Mutating a Helical Minibinder Against a Response Regulator

The starting design is a 65-residue minibinder that lays two helices against a mostly helical face of its target, a response regulator from Actinomycetota.

Target: MKVLICDDESDIRLLYRTAFEQHGADVVVTKNGDECVQVAADDQPDMVILDLMMPIRDGFSTLAELHGRWPSTIVYIVSAFASPENFMRSRALGAKACYDKIDFLGRIPTLIESGTAA

Starting design: HLSPAKEREIREAREAKARAHELGGIYIQRQIEAGNAGEPVRIMQNVLEAVDRAVQTRIDEIKAA

The two are predicted to dock like this:
């Protein structure tokens, strides 16, 4: 399983990458939305973990492009500042689900063990 | 002797490790408060140990370049 992590915080990239790798995923990390889209085009990941609050290009814009160009790629939204409105907007733009950044840590084993719904 | 850029990269790697442990600790505390102190805590402890190894490997690579 190929996982792309898009988050501007190095601690989040390190923690998520390590957790996904511990469960056998191939992981690429990026730090902004433009890099995220470029890597998605080059690598065709099965799953994208996308932060809403990134510099240069915000997560909503990034999500819209990812879903528009690669609608079979599964995108999960993570945010430290979750709100019902932001999660509803993310789901409307094509996100599979939305999580608090800390709570997402507990979902990683489940997401890999159940595999990817293409 | 390490260049200023390499010294900065190493410092940043150590800082990311420290903050990853802070985040993992918050997760562990939430699990304990929710009554889930068994396997979810052990799994996160294993992840944090892997973080330590990954950061040390990264530091060693920076020094060798």
């Amino acid at each position: 399983m190929k996982v792309l992590i898009c988050d501007d915080e190095s601690d989040i990239r390190l923690l998520y990458r390590t957790a996904f790798e511990q469960h056998g995923a191939d992981v690429v990390v990026t730090k902004n939305g433009d890099e995220c889209v470029q890597v998605a085009a080059d690598d065709q990941p099965d799953m994208v973990i996308l932060d809403l609050m990134m510099p240069i290009r915000d997560g909503f814009s990034t999500l819209a492009e990812l879903h528009g160009r690669w609608p079979s790629t599964i995108v999960y939204i993570v945010s430290a500042f979750a709100s019902p409105e932001n999660f509803m907007r993310s789901r409307a733009l094509g996100a599979k689900a939305c999580y608090d950044k800390i709570d997402f840590l507990g979902r990683i084993p489940t997401l890999i063990e159940s595999g990817t719904a293409a | 002797h390490l260049s200023p850029a390499k010294e900065r990269e190493i410092r940043e790697a150590r800082e990311a490790k420290a903050r990853a442990h802070e985040l993992g600790g918050i997760y562990i505390q939430r699990q304990i408060e929710a009554g889930n102190a068994g396997e979810p805590v052990r799994i996160m402890q294993n992840v944090l140990e892997a973080v330590d190894r990954a950061v040390q490997t990264r530091i060693d690579e920076i020094k060798a370049a």

On the binder's first helix, Ala16, Ala20 and Leu23 cover a stretch of the target from Ser10 to Leu15, while Leu23, Ile26 and Tyr27 gather around target Ile102. Binder Arg19 and Arg30 form salt bridges with target aspartates. On the second helix, Met44 meets target Leu105, and Val47, Ala50, Val51 and Val55 follow the target helix between Leu14 and Gln22.

All structures and binding effects here are predicted by computer; none is measured in a laboratory. Mutations are always in the binder, and each design is compared with the parent sequence, the best one so far.

1. Q: What does Ala20Leu/Tyr27Phe/Ala50Thr do?

A: Predicted affinity is much lower. In the parent sequence, Ala20 meets target Leu15, Tyr27 lies against target Ile102, Leu105 and Gly106, and Ala50 meets target Gln22. The mutant cannot be placed reliably. Enlarging the alanines may crowd the interface, but the three effects cannot be separated.

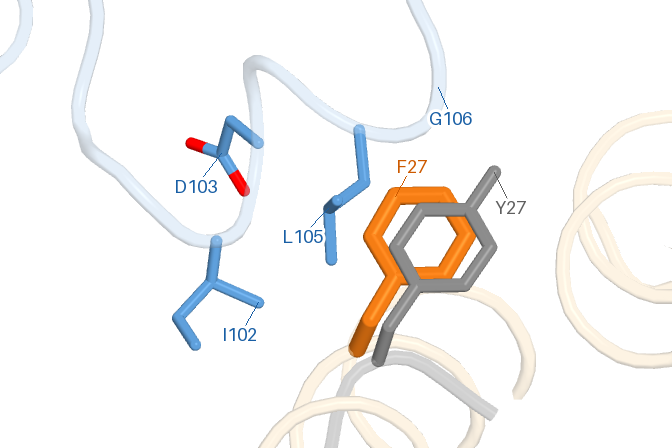
Tyr27Phe beside target Ile102, Asp103, Leu105 and Gly106, with the old side chain gray, the new one orange and target residues blue. In every panel, a dashed line is a polar contact in that particular model; the discussion ignores those that don't recur across predictions.

2. Q: How does Met44Phe fare on the second helix?

A: It comes out behind in the prediction. Methionine contacts target Leu105; phenylalanine keeps that contact and adds target Leu15. Touching more is not enough, perhaps because a rigid ring fits this space less comfortably than a flexible chain.

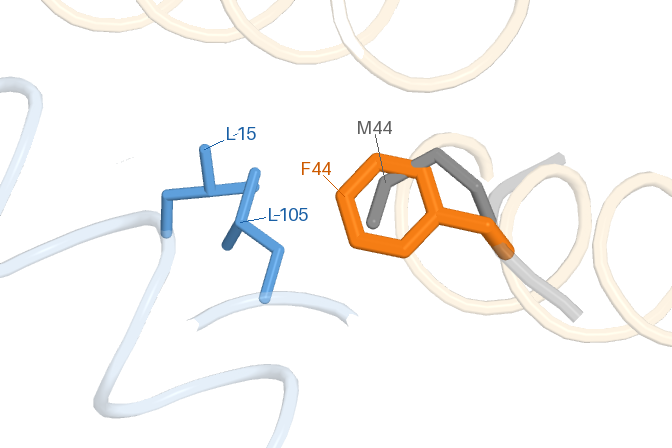
Met44Phe with target Leu15 and Leu105.

3. Q: What follows from Arg30Trp?

A: It is predicted to diminish binding greatly. Tryptophan still rests against target Ile102, but arginine's salt bridges to target Asp100 and Asp103 disappear, and binder Leu23 loses target Asp11. This acidic patch appears to favor a positive partner.

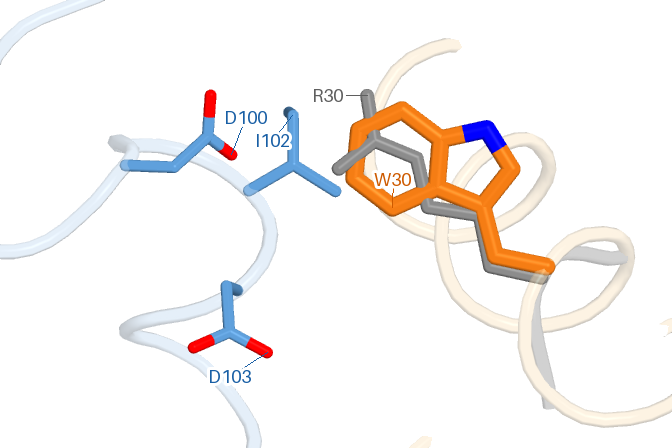
Arg30Trp with target Asp100, Ile102 and Asp103.

4. Q: What about Ile43Asp, from hydrophobic to acidic?

A: Predicted affinity is higher, and this becomes the parent sequence. Isoleucine has no lasting target contact, whereas aspartate hydrogen-bonds to target His23, a plausible source of the gain. Elsewhere, binder Val47 picks up target Thr18, and binder Ala20 loosens its contact with target Leu15.

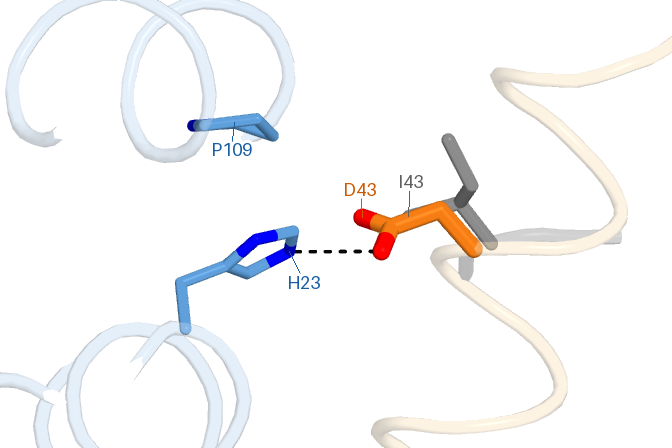
Ile43Asp with target His23 and Pro109.

5. Q: Where does Val51His leave the design?

A: It is far less likely to bind, by the model. Valine sits against target Leu14 and Thr18, and with histidine no dependable arrangement emerges. A larger, polar ring probably fits poorly where a compact nonpolar group lies.

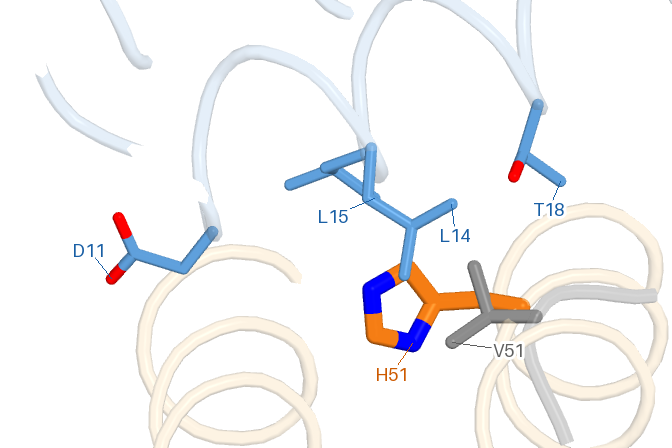
Val51His with target Asp11, Leu14, Leu15 and Thr18.

6. Q: What is the effect of Ala20Lys?

A: The design falls far behind in the prediction. Alanine only grazes target Asp11, Leu14 and Leu15, and the lysine version has no trustworthy placement. Although lysine could in principle pair with that aspartate, there may be too little room for a long, charged chain.

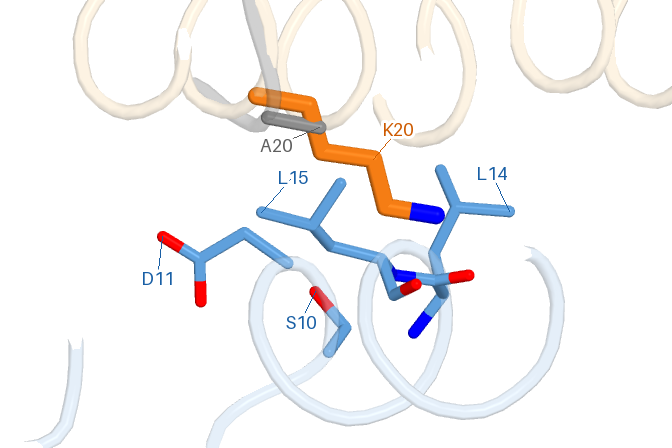
Ala20Lys, laid onto the parent's pose, with target Ser10, Asp11, Leu14 and Leu15.

7. Q: How does Arg19Tyr/Ala20Val/Arg30Ala compare?

A: It is greatly inferior by the score. The mutations remove one arginine from beside target Asp11 and another from its salt bridges with target Asp100 and Asp103, while enlarging binder position 20. Any of these could matter, and the modelled complex is too uncertain to show new contacts.

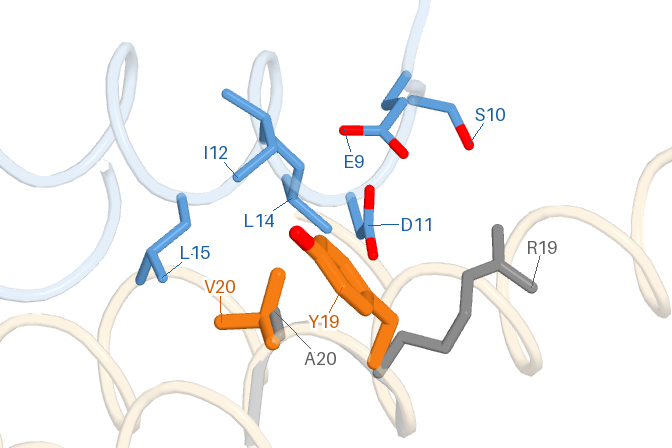
Arg19Tyr and Ala20Val, laid onto the parent's pose, near target Ser10, Asp11, Leu14 and Leu15.

8. Q: What happens with Leu23His/Asp43Thr/Val51Gln?

A: Predicted affinity is far lower, and the binder sits differently. Leu23 lies among target Ile12, Leu15 and Ile102, whereas His23 meets target Ile102 and Asp103. Position 43 trades its bond to target His23 for contact with target Asp11 and Leu15, and Gln51 hydrogen-bonds to the backbone of target Ala80. Making two hydrophobic contact residues polar may undo the original fit.

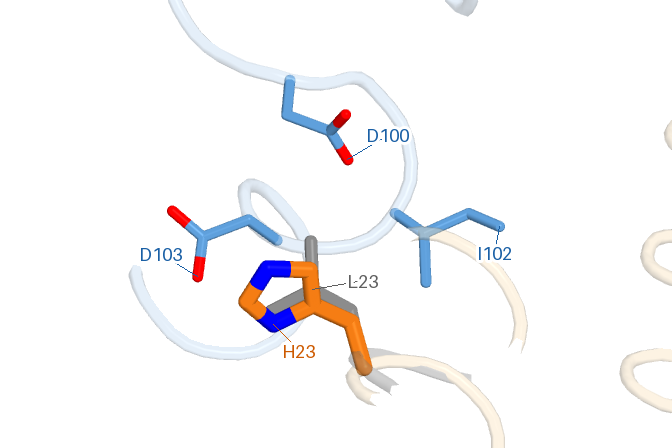
Leu23His, with the parent binder laid onto this design's pose, near target Asp100, Ile102 and Asp103.

9. Q: And three new rings, Ala20Tyr/Asp43His/Val47Phe?

A: By the model, this design is much less likely to bind. It replaces the small Ala20, the aspartate bonded to target His23, and the valine against target Thr18, Ala19 and Gln22. Crowding is a reasonable guess, but there is no reliable complex to confirm it.

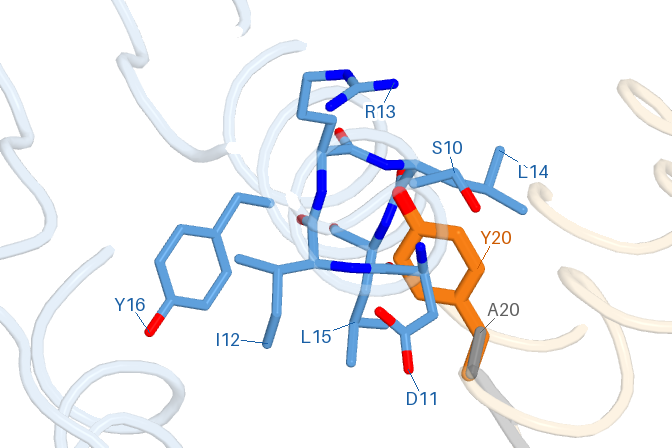
Ala20Tyr, laid onto the parent's pose, with target Ser10 through Tyr16.

10. Q: What does Lys17Asn do?

A: Predicted affinity is essentially unchanged, so the parent sequence stays. Both side chains merely brush target Leu14. Binder Val51 gains target Leu15 while binder Val47 loses target Thr18, shifts that may offset each other.

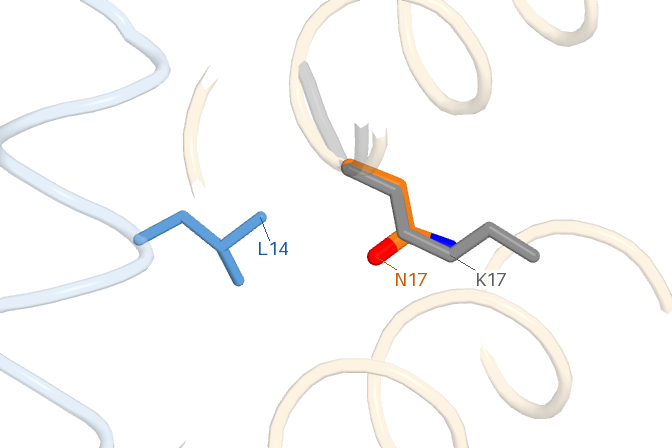
Lys17Asn beside target Leu14.

11. Q: How about Lys17Tyr at the same position?

A: This one is inferior by the score. Tyrosine, like lysine, makes only glancing contact with target Leu14, so the contacts do not explain the difference.

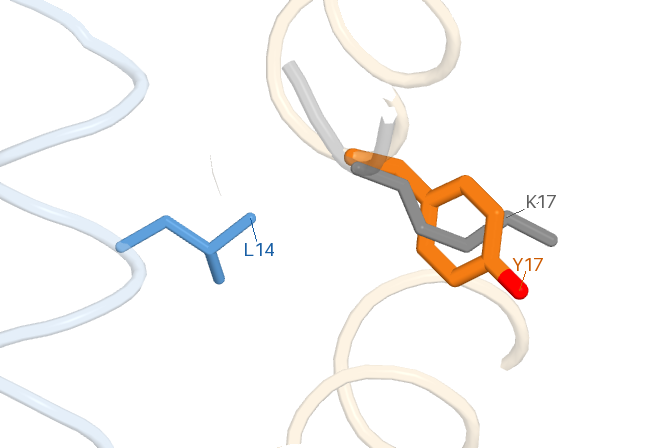
Lys17Tyr beside target Leu14.

12. Q: What comes of Ala16Val/Arg19Glu/Arg30Gln?

A: These mutations are predicted to diminish binding sharply, and the binder changes position. Residues 16 and 19 move from around target Asp11 toward target Leu105, while Gln30 ends up faintly touching target Gln22, without the former salt bridges. Reversing one positive charge and removing another probably suits the target's aspartates poorly, though the valine's share is unknown.

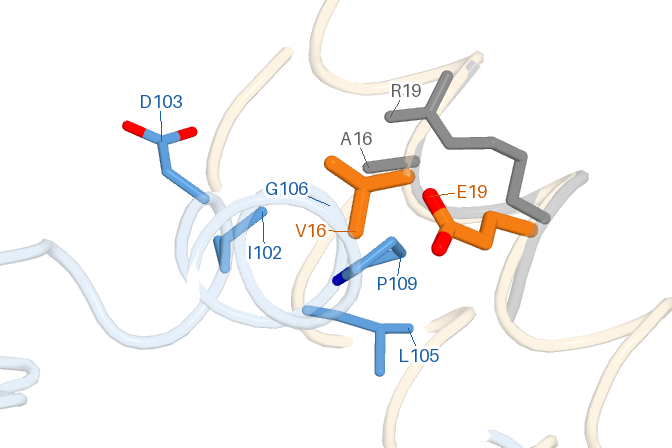
Ala16Val and Arg19Glu, with the parent binder laid onto this design's pose, near target Ile102, Leu105, Gly106 and Pro109.

13. Q: Where does Lys17Ile land?

A: It lands far behind in the prediction. The faint contact with target Leu14 persists and offers no explanation. One possibility is that a hydrophobic, beta-branched residue is ill suited to this helical position at the interface's edge.

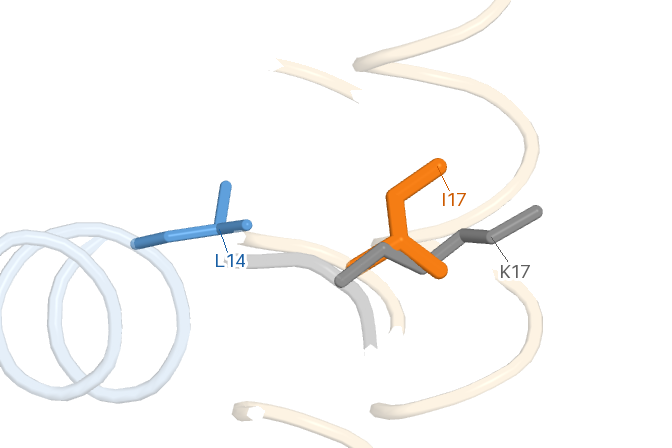
Lys17Ile beside target Leu14.

14. Q: What happens with Ala13Leu/Lys17Ser/Tyr27Phe?

A: The combination is predicted to boost binding, and all three mutations join Asp43 in the parent sequence. Position 13 makes no consistent target contact either way, Ser17 still skims target Leu14, and Phe27 keeps tyrosine's contacts with target Ile102, Leu105 and Gly106. Dropping the hydroxyl may suit that nonpolar patch, but no single mutation can be credited. Since Tyr27Phe also appears in design 1, the alanine replacements now look likelier causes of that loss.

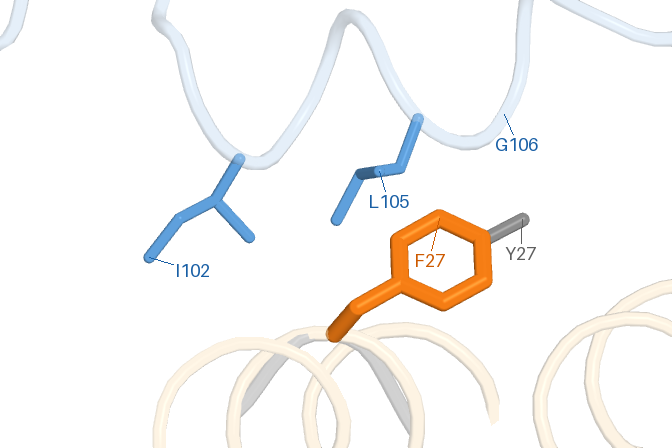
Tyr27Phe with target Ile102, Leu105 and Gly106.

15. Q: How does Ala16Val/Ile26Thr/Val47Thr fare?

A: It comes out about level in the prediction and is not kept. Val16 reaches beyond target Ser10 to Asp11 and Leu14, and Thr26 retains target Ile102. Thr47 holds target Thr18 and Ala19 but not Gln22, and binder Val55 loses target Leu14. Threonine's branched shape may stand in adequately, or gains and losses may cancel.

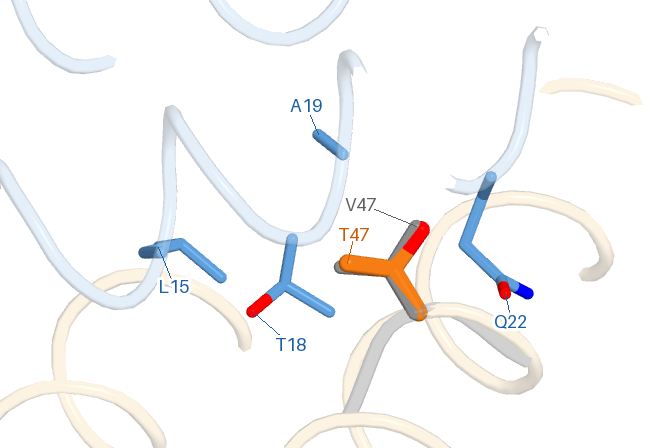
Val47Thr with target Leu15, Thr18, Ala19 and Gln22.

16. Q: What is the effect of Asp43Ser?

A: Predicted affinity is lower. The hydrogen bond to target His23 goes, and serine finds no stable substitute. Polarity alone seems insufficient; aspartate's reach or charge probably matters.

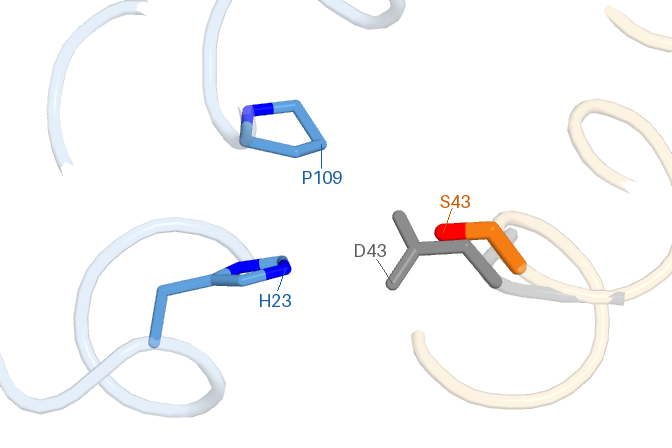
Asp43Ser with target His23 and Pro109.

17. Q: What about Ser17Lys/Phe27Tyr/Asp43Ile?

A: By the score, it is far inferior. Positions 17 and 27 keep their target neighbors, but Ile43 cannot hydrogen-bond to target His23. This is the starting design with only Leu13 added, so that leucine alone does not sustain the predicted gains.

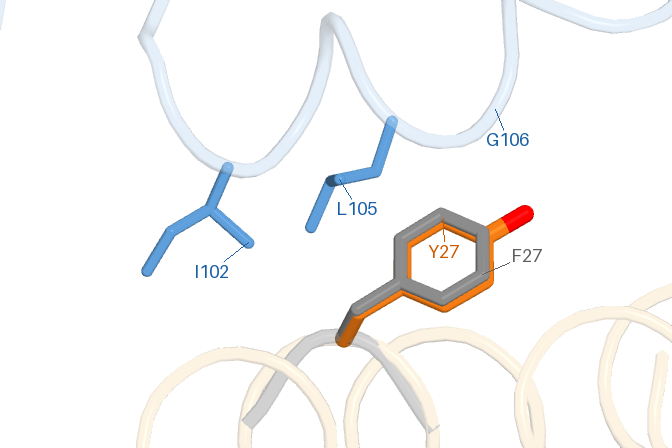
Phe27Tyr with target Ile102, Leu105 and Gly106.

18. Q: How does Ala16Pro/Arg30Val/Asn46Ser compare?

A: The model makes it less likely to bind. Pro16 adds target Asp11 to its contact with Ser10, and Ser46 hydrogen-bonds to target Gln22, which asparagine only grazes. However, Val30 gives up both salt bridges and target Ile102, and binder Val55 loses target Leu14. These losses, perhaps with helix strain from proline, seem to outweigh the additions.

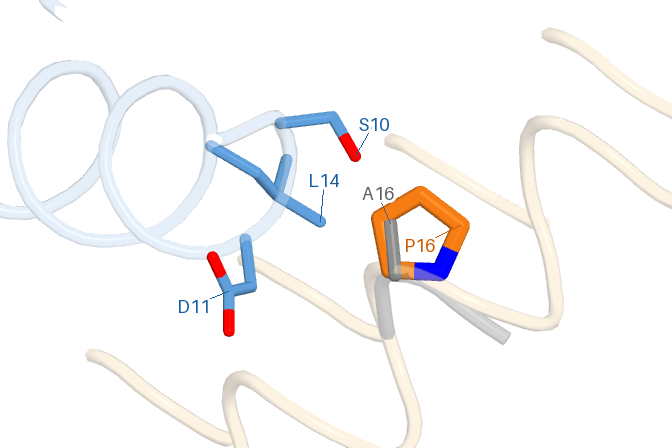
Ala16Pro with target Ser10, Asp11 and Leu14.

The best overall is design 14, which carries Ala13Leu/Lys17Ser/Tyr27Phe/Ile43Asp. Its predicted affinity is much higher than the starting design's, and its interface is modelled with confidence.

Final design: HLSPAKEREIRELREASARAHELGGIFIQRQIEAGNAGEPVRDMQNVLEAVDRAVQTRIDEIKAA

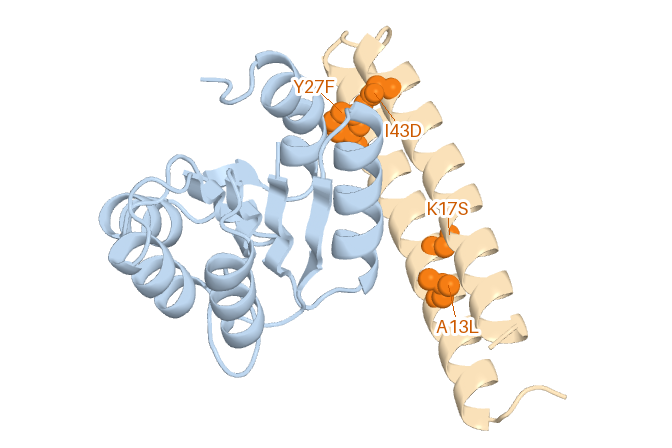
The whole final complex, with the target pale blue, the binder pale orange and side chains that differ from the start as orange spheres.

For this target, the predictions favor a hydrophobic center flanked by specific polar partners. On the binder's first helix, Leu23 and Phe27 cover the patch formed by target Ile12, Leu15, Ile102 and Leu105. On the second, flexible Met44 meets target Leu105, and compact Val51 meets target Leu14 and Thr18. Around them, the favored pairings are binder Arg30 with target Asp100 and Asp103, and binder Asp43 with target His23. Binder Arg19 pairs with target Asp11, although its contribution is never tested alone.

The predictions also favor keeping alanine at binder position 20 and a polar, nonaromatic residue at 17, while valine at 16 and threonines at 26 and 47 are tolerated together. They argue against removing the charges at 30 and 43, and against phenylalanine at 44, histidine at 51, and tyrosine or isoleucine at 17.